The binder, a nanobody, covers one face of the target. Much of its footprint falls on a helix near the start of the chain, and the rest on the strand that follows and the start of the next helix. The target is a response regulatory domain-containing protein from Bacteroidota; domains of this family commonly act as receivers in bacterial two-component signalling. All structures and binding outcomes here were computed, not measured, and would need experiments to confirm them.

Target sequence: MNARKKILVVDDNSIHLFLIQSILLDKNYDVTVADHPQKAVELVKQNEYHLIILDIMMPDMDGFQFLDFKNTLELNKNTPVIIVSAKTDSWSIKSAFDKGASDYITKPIENEIVVRKVRDILRKH

Starting nanobody: QVQLVESGGGLVQAGGSLRLSCAASGFTFSEVYSYWYRQAPGKEREWVAAISPKEDLTEYADSVKGRFTISRDNAKNTVYLQMNSLKPEDTAVYYCYVNDLGPYWGQGTQVTVSA

Modelled complex:
């Protein structure tokens, strides 16, 4: 009876995209993936998600531009976003939160960190 | 007009093998992730396996690792699930799934594994 939480994962790196989706699929989440920003834009215009996991470094649209776009949409303006990034310095992390991220995952991607952060975000909603 | 048609299900004894197929049409199959899910009686549908568009990445639910193999033939627009060492708990309707700007499900194929 319980509806699965719907998670959108946006990343142009196929290895990272596949790893994150596989971790979440095995935890019984409803996972949709977008491997480029145009697909992600179309998906958030048409579907409501409980969480978006977003790589900020994409070639045609940086992740913060996508985040700004999402925030203009009635359907997903309040959807929490976890940023995925290779940047580990405190200034980059603080900047992500200042720009509206709900949480942050540093690369390399680790199973337990993904599982914990996703669980914790979805509990707060 | 996206269509997904599963086949290859049936009755098999525990320890046996089956190969499921999913024929796809109405979209660019070679550019999407493909998935198998299953739903046992009285249970929620669960993910079984995933394969990348380029066939270079596969992953499996823990319950089937080492026994099931997902593959695809992009020339035939078909995704497969080879199921070996089948157990009664593998009894379920198996569904092919893709998401190409929206979710698309096949009608499902029944797999029944007898003790």
């Amino acid at each position: 009876m319980n509806a699965r939480k719907k998670i959108l994962v946006v990343d142009d790196n196929s290895i990272h995209l596949f790893l994150i989706q596989s971790i979440l699929l095995d935890k019984n989440y409803d996972v949709t993936v977008a491997d480029h920003p145009q697909k992600a834009v179309e998906l958030v215009k048409q579907n409501e998600y409980h969480l978006i996991i977003l790589d900020i470094m994409m070639p045609d649209m940086d992740g913060f531009q996508f985040l700004d776009f999402k925030n203009t949409l009635e359907l997903n303006k309040n959807t929490p976003v976890i940023i995925v990034s290779a940047k580990t310095d405190s200034w980059s992390i603080k900047s992500a939160f200042d720009k509206g991220a709900s949480d942050y995952i540093t690369k390399p991607i680790e199973n337990e960190i993904v599982v914990r952060k996703v669980r914790d975000i979805l509990r707060k909603h | 007009q996206v269509q997904l048609v599963e086949s290859g299900g049936g009755l098999v004894q525990a320890g046996g093998s089956l190969r499921l197929s999913c024929a796809a049409s109405g979209f660019t199959f070679s550019e999407v992730y493909s998935y198998w899910y299953r739903q046992a009686p009285g249970k929620e549908r669960e993910w079984v396996a995933a394969i990348s568009p380029k066939e270079d990445l596969t992953e499996y639910a823990d319950s089937v690792k080492g026994r099931f193999t997902i593959s695809r033939d992009n020339a035939k627009n078909t995704v497969y699930l080879q199921m070996n060492s089948l157990k009664p708990e593998d009894t379920a309707v198996y569904y092919c799934y893709v998401n190409d700007l929206g979710p698309y499900w096949g009608q499902g194929t029944q797999v029944t594994v007898s003790a």

Residues are numbered sequentially along each chain, so nanobody positions do not follow an antibody scheme.

The target's helix offered an exposed aromatic, F18, flanked by L17, Q21, S22 and L25. In the starting design, CDR2 residues A50, S52, L57 and E59 gathered around F18. From CDR1, Y33 touched L17, F18, Q21 and V33 of the target, while Y35 hydrogen-bonded to Q21 and lay against L25. In CDR3, N99 hydrogen-bonded to T32 and L101 met L43. The framework contributed W47, which sat against S22, L25 and D26, and backbone hydrogen bonds from R45 to R4 and from D62 to D26.

## Trial 1: Y33M/Y35P/L57F/G102E

Relative to the incumbent, Y33M/Y35P/L57F/G102E was predicted to disfavor complex formation with the target. In the incumbent, Y33 and Y35 spanned the helix from L17 to L25, L57 covered F18, and G102 only grazed L43. None of the replacements had a placement that could be trusted. One likely cost was at position 35, where proline's side chain cannot replace tyrosine's hydrogen bond to Q21, but the swaps came together and the blame cannot be divided. The starting design stayed the incumbent.

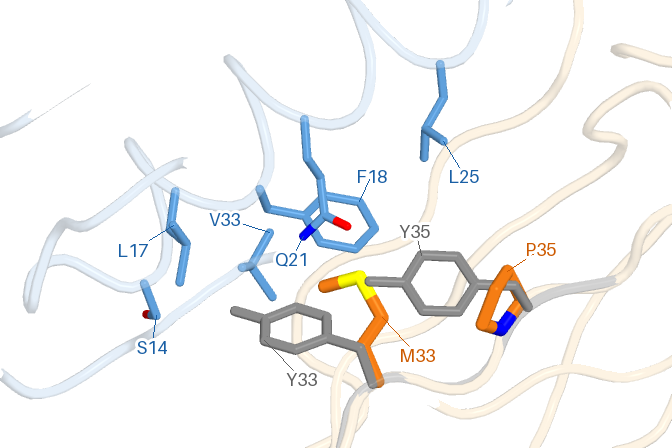
Y33M and Y35P, with the old side chains in gray, the new ones in orange and target residues S14, L17, F18, Q21, L25 and V33 in blue. The close-ups each come from a single predicted structure, whose polar contacts are dashed; a bond that most other predictions lack is treated as absent in the text.

## Trial 2: Y35T/L57D/T58K/E59K

The predicted call on Y35T/L57D/T58K/E59K was reduced binding. Here L57 and E59 both lay on the target's F18, with E59 also reaching S22, and T58 was at the edge of the same patch. The new side chains could not be positioned reliably. L57D put a negative charge where a greasy side chain had met an aromatic one, which probably hurt, though the other swaps may have contributed. Nothing was carried forward.

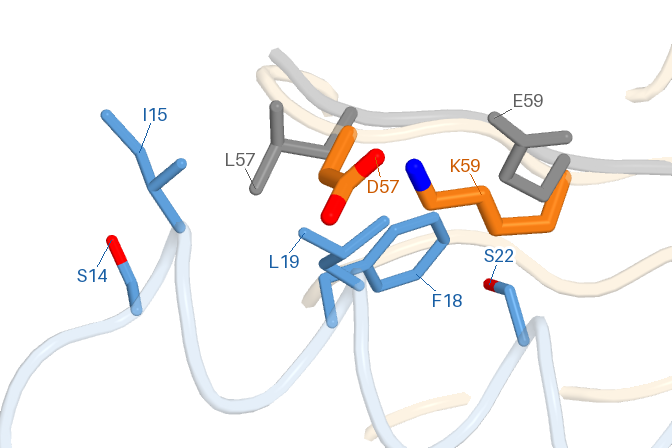
E59K and L57D, laid onto the earlier design's pose, with target residues S14, I15, F18, L19 and S22.

## Trial 3: N99Q

Against the target, the N99Q variant was predicted to perform better than the incumbent. N99 had hydrogen-bonded to T32. Q99 instead used its side chain to hydrogen-bond to the backbone of V31 and V33, and rested against T32 between them. Glutamine carries the same amide as asparagine on a longer side chain, and that extra reach may be what let it engage the strand's backbone. Elsewhere, Y35 gained contact with Q21 while Y33 lost L17. N99Q was kept, making this the new incumbent.

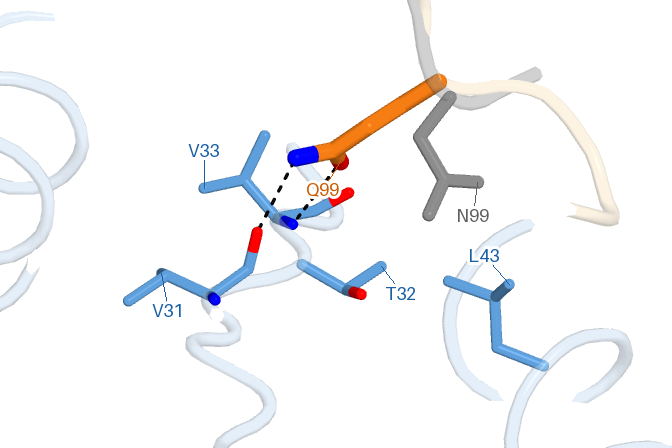
N99Q beside target residues V31, T32, V33 and L43.

## Trial 4: Y33W/S34T/L57F/T58I

Predicted outcome of Y33W/S34T/L57F/T58I: the complex with the target was strongly destabilized. Y33 in the incumbent touched F18, V33 and D35 and hydrogen-bonded to D35. L57 lay over S14, I15 and F18, T58 was marginal, and S34 had no lasting contact with the target. The variant's side chains had no dependable position. Tryptophan is bulkier than tyrosine and may have crowded the surface around F18 and V33, but the set does not isolate it. The incumbent was unchanged.

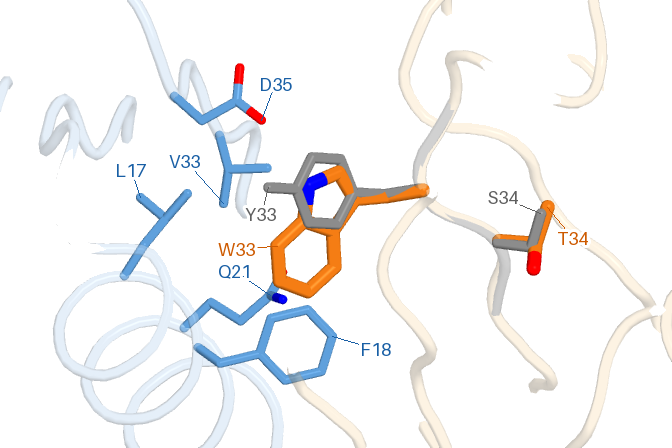
Y33W and S34T, laid onto the earlier design's pose, with target residues L17, F18, Q21, V33 and D35.

## Trial 5: F29L/E55D/Q99S/P103D

There was reason to expect that F29L/E55D/Q99S/P103D would make binding to the target much weaker. Of the residues replaced, only Q99 held the target, through its hydrogen bonds to the backbone of V31 and V33 and its contact with T32. F29, E55 and P103 had no stable contact there. No reliable arrangement emerged for the new residues. Serine is much shorter than glutamine and probably could not span the same distance to the strand, although the accompanying swaps leave that unproven. All four were dropped.

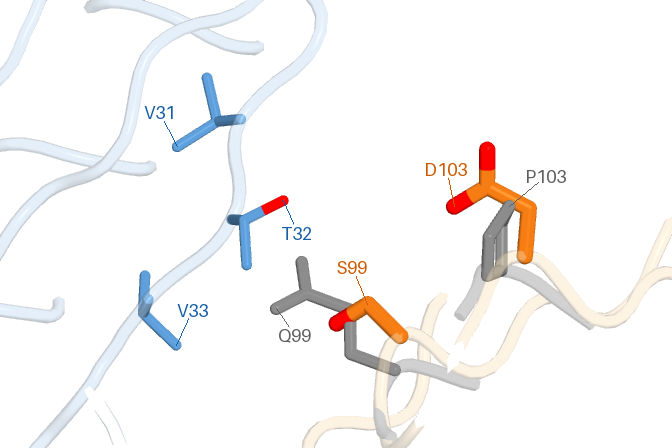
Q99S and P103D, laid onto the earlier design's pose, with target residues V31, T32 and V33.

## Trial 6: Y33S/A50L/D100E/L101Y

Relative to the incumbent, Y33S/A50L/D100E/L101Y was predicted to strongly disfavor complex formation with the target. Y33 had covered F18, V33 and D35, with a hydrogen bond to D35. A50 fitted against F18, L101 met L43, and D100 was only close to K39 and L43. Where the replacements would sit was left unresolved. Serine offers far less surface than tyrosine, so the loss of cover over F18 and V33 is a plausible factor, but not one that can be separated from the rest. The incumbent stood.

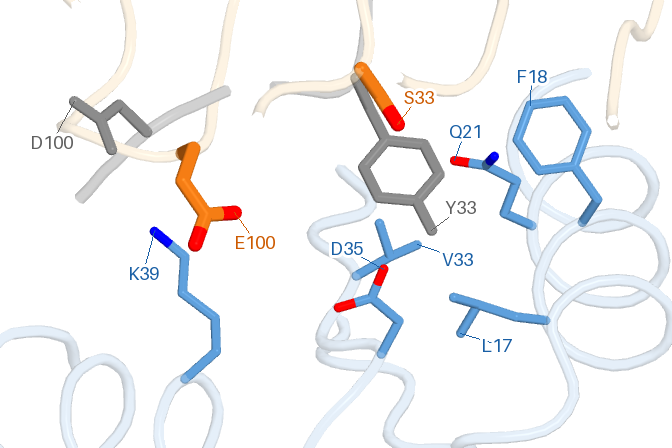
Y33S and D100E, laid onto the earlier design's pose, with target residues L17, F18, Q21, V33, D35 and K39.

## Trial 7: Y35E

The predicted call on Y35E was a large reduction in binding. Y35 had combined a hydrogen bond to the target's Q21 with contact along Q21 and L25. The position of E35 was too uncertain to read contacts from. Glutamate could in principle hydrogen-bond to Q21 as well, so polarity alone does not settle the matter. More likely, its smaller, negatively charged side chain was a poor substitute for the tyrosine surface next to L25. Y35 was retained.

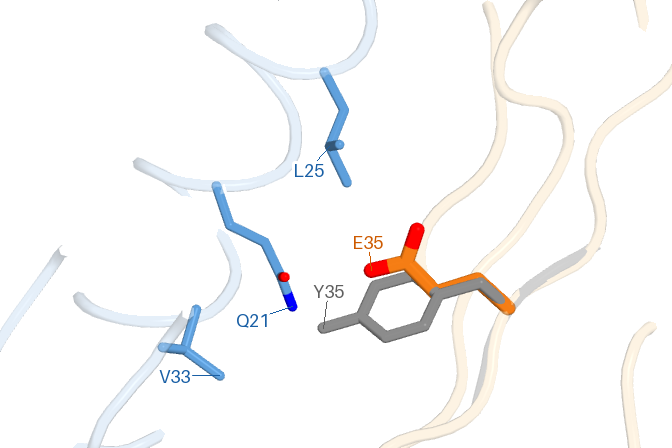
Y35E, laid onto the earlier design's pose, with target residues Q21, L25 and V33.

## Trial 8: Y33Q/Y35V/L57I/T58K

Against the target, the Y33Q/Y35V/L57I/T58K variant was predicted to perform far worse than the incumbent. The swaps replaced both CDR1 tyrosines, Y33 with its hold on F18, V33 and D35, and Y35 with its hold on Q21 and L25. They also changed L57, which covered S14, I15 and F18, and the peripheral T58. The new contacts remained undefined. Valine cannot form a side-chain hydrogen bond to Q21, which may explain part of the loss; the share due to each swap is unknown. None was adopted.

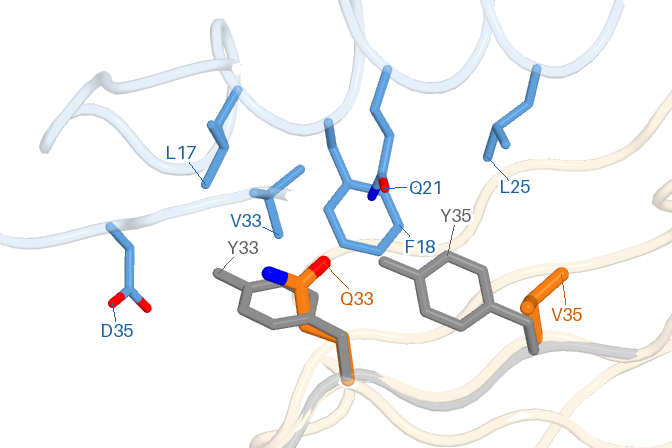
Y33Q and Y35V, laid onto the earlier design's pose, with target residues L17, F18, Q21, L25, V33 and D35.

## Trial 9: E59L

Predicted outcome of E59L: the complex with the target was strongly destabilized. E59 had lain against F18 and S22 of the target. L59 could not be placed with confidence, so its contacts are unknown. Leucine might seem a natural partner for F18, but it has no polar group to offer S22, and that mismatch is a possible reason for the loss. E59 remained in the incumbent.

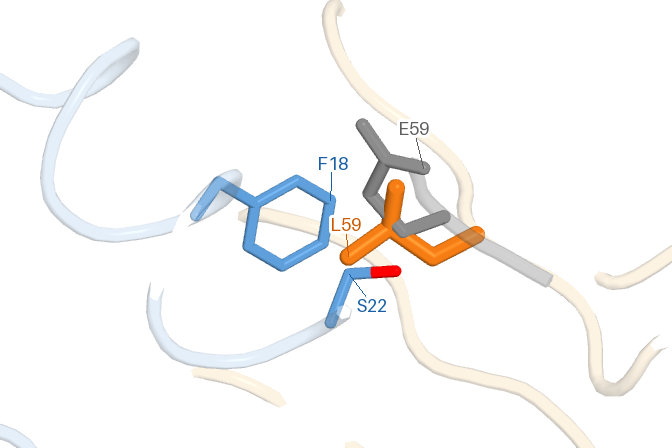
E59L beside target residues F18 and S22.

## Trial 10: I51V

There was reason to expect that I51V would make binding to the target much weaker. This was a small change, trimming one greasy side chain to a slightly smaller one at a position that only brushed F18. V51 had no trustworthy placement. The known contacts do not explain so large a predicted loss. The incumbent kept I51.

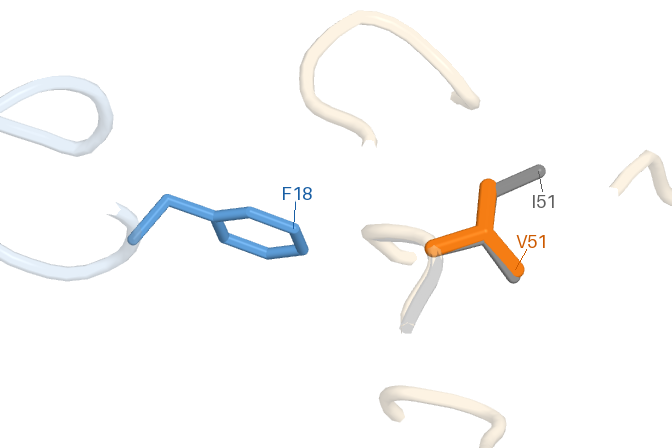
I51V, laid onto the earlier design's pose, with target residue F18.

## Trial 11: I51F

Relative to the incumbent, I51F was predicted to favor complex formation with the target. F51 touched F18 as lightly as I51 had, so the direct contact barely changed. The visible difference was nearby in CDR2, where E55 gained a hydrogen bond to the target's S14. The larger aromatic side chain may have helped indirectly by shifting the loop, but the contacts do not prove it. I51F joined N99Q in the new incumbent.

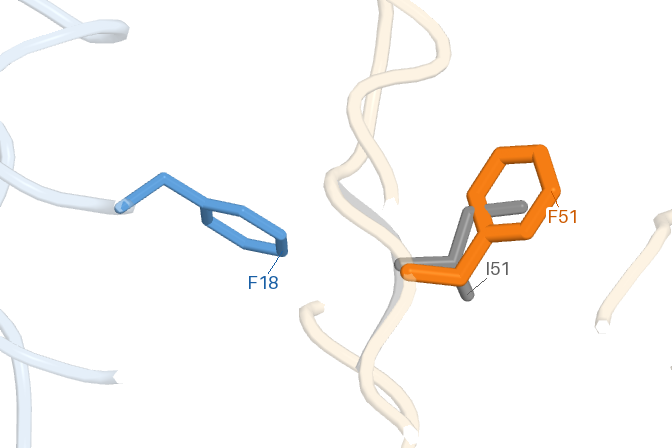
I51F beside target residue F18.

## Trial 12: E59S

The predicted call on E59S was enhanced binding. E59 had rested on F18 and S22 without a hydrogen bond to either. S59 kept contact with F18 and hydrogen-bonded to S22. A small, uncharged polar side chain appears to suit this spot, where an aromatic residue and a serine sit side by side. Y33 also regained L17 and Q21, while L57 lost S14. E59S was carried forward in the new incumbent.

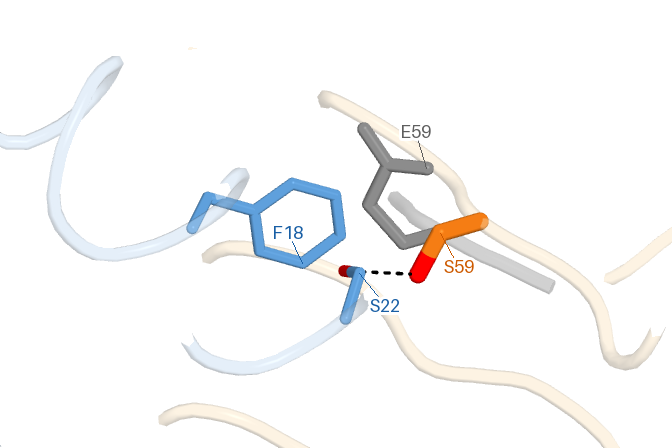
E59S beside target residues F18 and S22.

## Trial 13: Y33F/D56G/L101Y/G102R

Against the target, the Y33F/D56G/L101Y/G102R variant was predicted to perform better than the incumbent. F33 held on to L17, F18 and V33 but gave up Q21. L101 had lost any steady hold on the target by this point; Y101 hydrogen-bonded to H36 and lay against K39 and E42. Neither G56 nor R102 made a lasting contact, just like the residues they replaced. E55 gained I15, and Q99 lost its hydrogen bond to the backbone of V31. The new tyrosine contacts may have helped, since tyrosine can pair an aromatic surface with a hydrogen bond, but the gain belongs to the set. All four swaps entered the new incumbent.

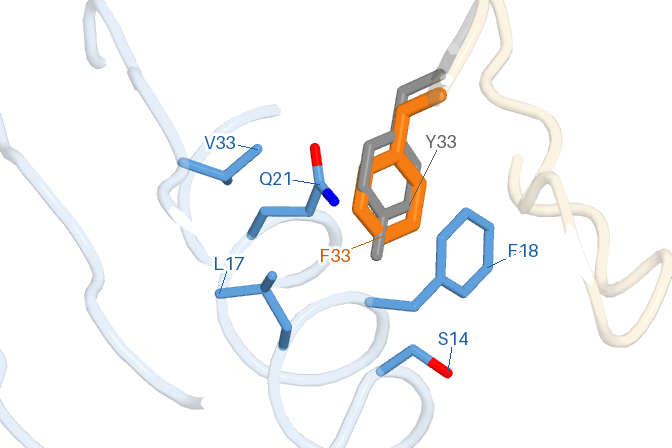
Y33F beside target residues S14, L17, F18, Q21 and V33.

## Trial 14: Y35F

Predicted outcome of Y35F: the complex with the target was strongly destabilized. The swap removed only a hydroxyl group. F35 still lay against Q21 and L25, but the hydrogen bond to Q21 was gone. With the aromatic ring and its contacts retained, the missing hydrogen bond is the likeliest reason for the predicted loss. Y35 stayed.

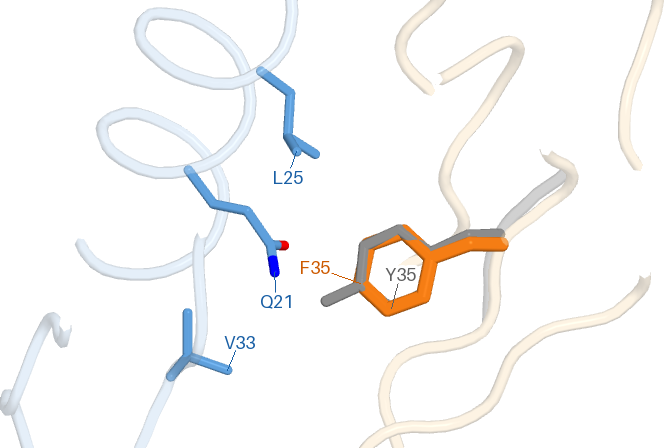
Y35F beside target residues Q21, L25 and V33.

## Trial 15: Y35L

There was reason to expect that Y35L would make binding to the target weaker. L35 kept contact with L25 but lost both the hydrogen bond to Q21 and the contact along it. The framework's backbone hydrogen bond from D62 to D26 disappeared too. Leucine suits a greasy neighbor such as L25, yet has nothing polar for Q21, which probably accounts for some of the loss. The incumbent was unchanged.

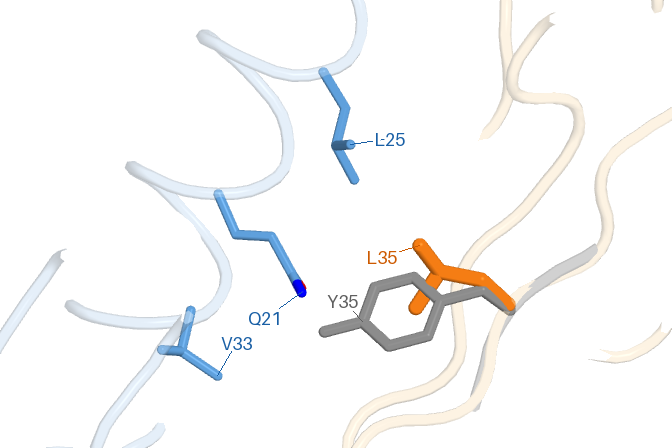
Y35L beside target residues Q21, L25 and V33.

## Trial 16: D100T

Relative to the incumbent, D100T was predicted to leave complex formation with the target about unaffected. D100 had formed a salt bridge with the target's K39. T100 lost that charge pairing, but its backbone hydrogen-bonded to K39. One interaction may have roughly made up for the other. With no clear gain, D100 was kept.

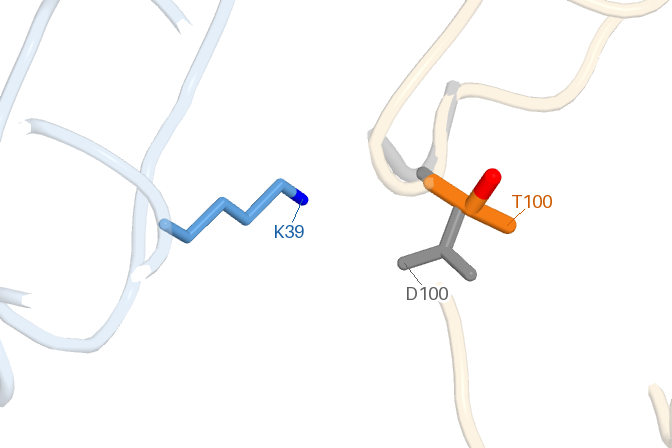
D100T beside target residue K39.

## Trial 17: F51N/E55R/L57F/Q99R

The predicted call on F51N/E55R/L57F/Q99R was a large reduction in binding. E55 had hydrogen-bonded to S14 and touched I15, L57 had covered I15 and F18, and Q99 had met T32 and hydrogen-bonded to the backbone of V33. F51 was only a light neighbor of F18. The replacements gave no clear picture of a new interface. Arginine is larger than glutamine and charged, so it may have fitted poorly against the strand, but no single swap can be held responsible. The incumbent remained as it was.

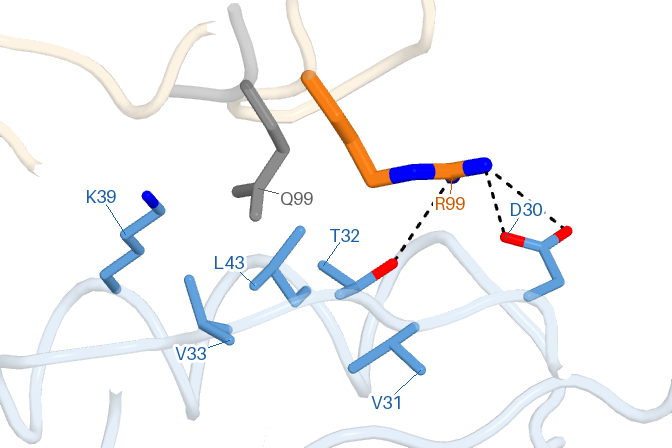
Q99R, laid onto the earlier design's pose, with target residues D30, V31, T32, V33, K39 and L43.

## Trial 18: S59E

Against the target, the S59E variant was predicted to perform worse than the incumbent. This reversed the earlier swap at position 59, now with the later changes in place. E59 again lay against F18 and S22, but the hydrogen bond from S59 to S22 was lost. That agrees with the earlier result: serine's small polar side chain seems better matched here than glutamate's longer, charged one. S59 was retained.

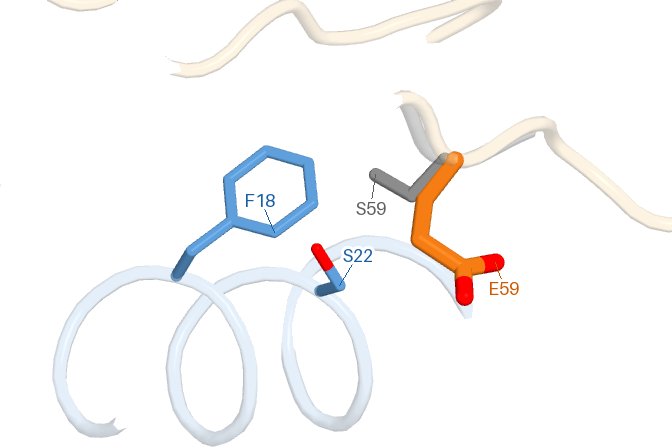
S59E beside target residues F18 and S22.

## Trial 19: Y35R

Predicted outcome of Y35R: the complex with the target was left about unchanged. R35 kept the hydrogen bond to Q21 and the contact with L25, and its side chain added a hydrogen bond to the backbone of V31. It lost the contact along Q21, which F33 picked up, while Q99 gained contact with V33. Arginine's long side chain can both hydrogen-bond and lie against a greasy neighbor, which may be why it stood in for tyrosine. Without a clear advantage, it was not adopted.

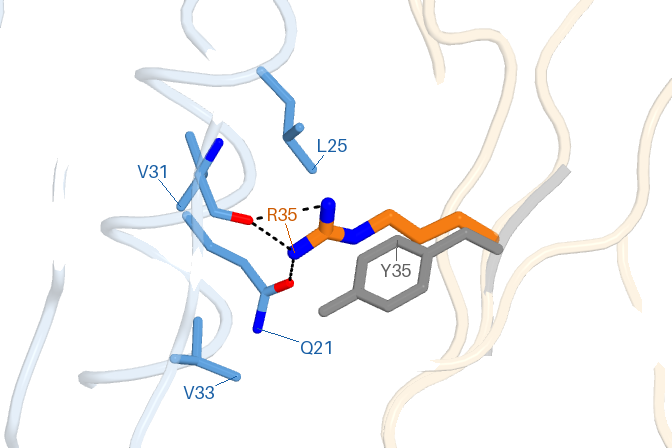
Y35R beside target residues Q21, L25, V31 and V33.

## The overall best

The best design overall was the one formed in trial 13, carrying Y33F, I51F, D56G, E59S, N99Q, L101Y and G102R. It was predicted to bind far better than the starting design.

Final nanobody: QVQLVESGGGLVQAGGSLRLSCAASGFTFSEVFSYWYRQAPGKEREWVAAFSPKEGLTSYADSVKGRFTISRDNAKNTVYLQMNSLKPEDTAVYYCYVQDYRPYWGQGTQVTVSA

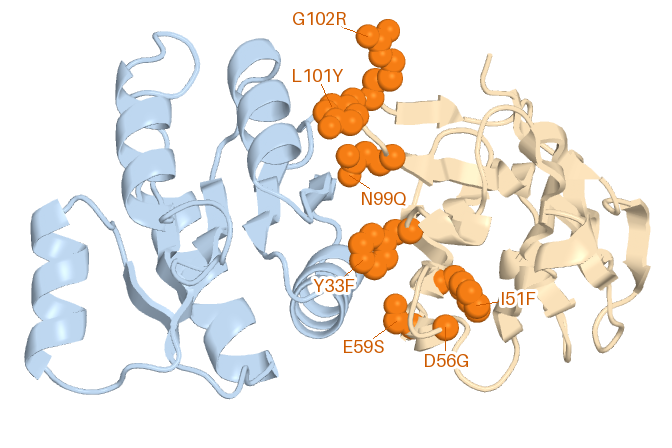
The whole final complex, with the target in pale blue, the binder in pale orange and the side chains that differ from the start as orange spheres.

## What this target wants from a binder

The predictions favor a binder that covers F18 closely and answers the polar groups around it. Position 35 gave the clearest lesson. It needs a side chain that hydrogen-bonds to Q21 while lying against L25: tyrosine did both, arginine was about as good, and phenylalanine, leucine and glutamate all lost when tried alone.

Position 59 favors a small polar residue. Serine, touching F18 and hydrogen-bonding to S22, was predicted to beat glutamate in both directions, and leucine did badly. Position 99 favors glutamine over asparagine, with reach enough to hydrogen-bond to the strand's backbone near V33. Serine and arginine there appeared only in losing sets.

At position 51, phenylalanine was favored over isoleucine and valine was strongly disfavored, though direct contacts do not explain why. Position 33 seems to want an aromatic residue against L17, F18 and V33. Phenylalanine worked as part of a winning set, so the hydroxyl may be dispensable, while tryptophan lost in company.

L57 is best left alone for now: every set that changed it lost, though it was never tested by itself. E55, which met S14 and I15, deserves similar caution. At position 100, aspartate and threonine were about equal, each engaging K39 in its own way. Tyrosine at 101 is promising for reaching H36, K39 and E42, but it appeared in both a winning and a losing set, so its own effect remains open.

The main things to avoid are losing the hydrogen bond to Q21, putting a purely greasy side chain beside S22, and changing several contact residues around F18 at once.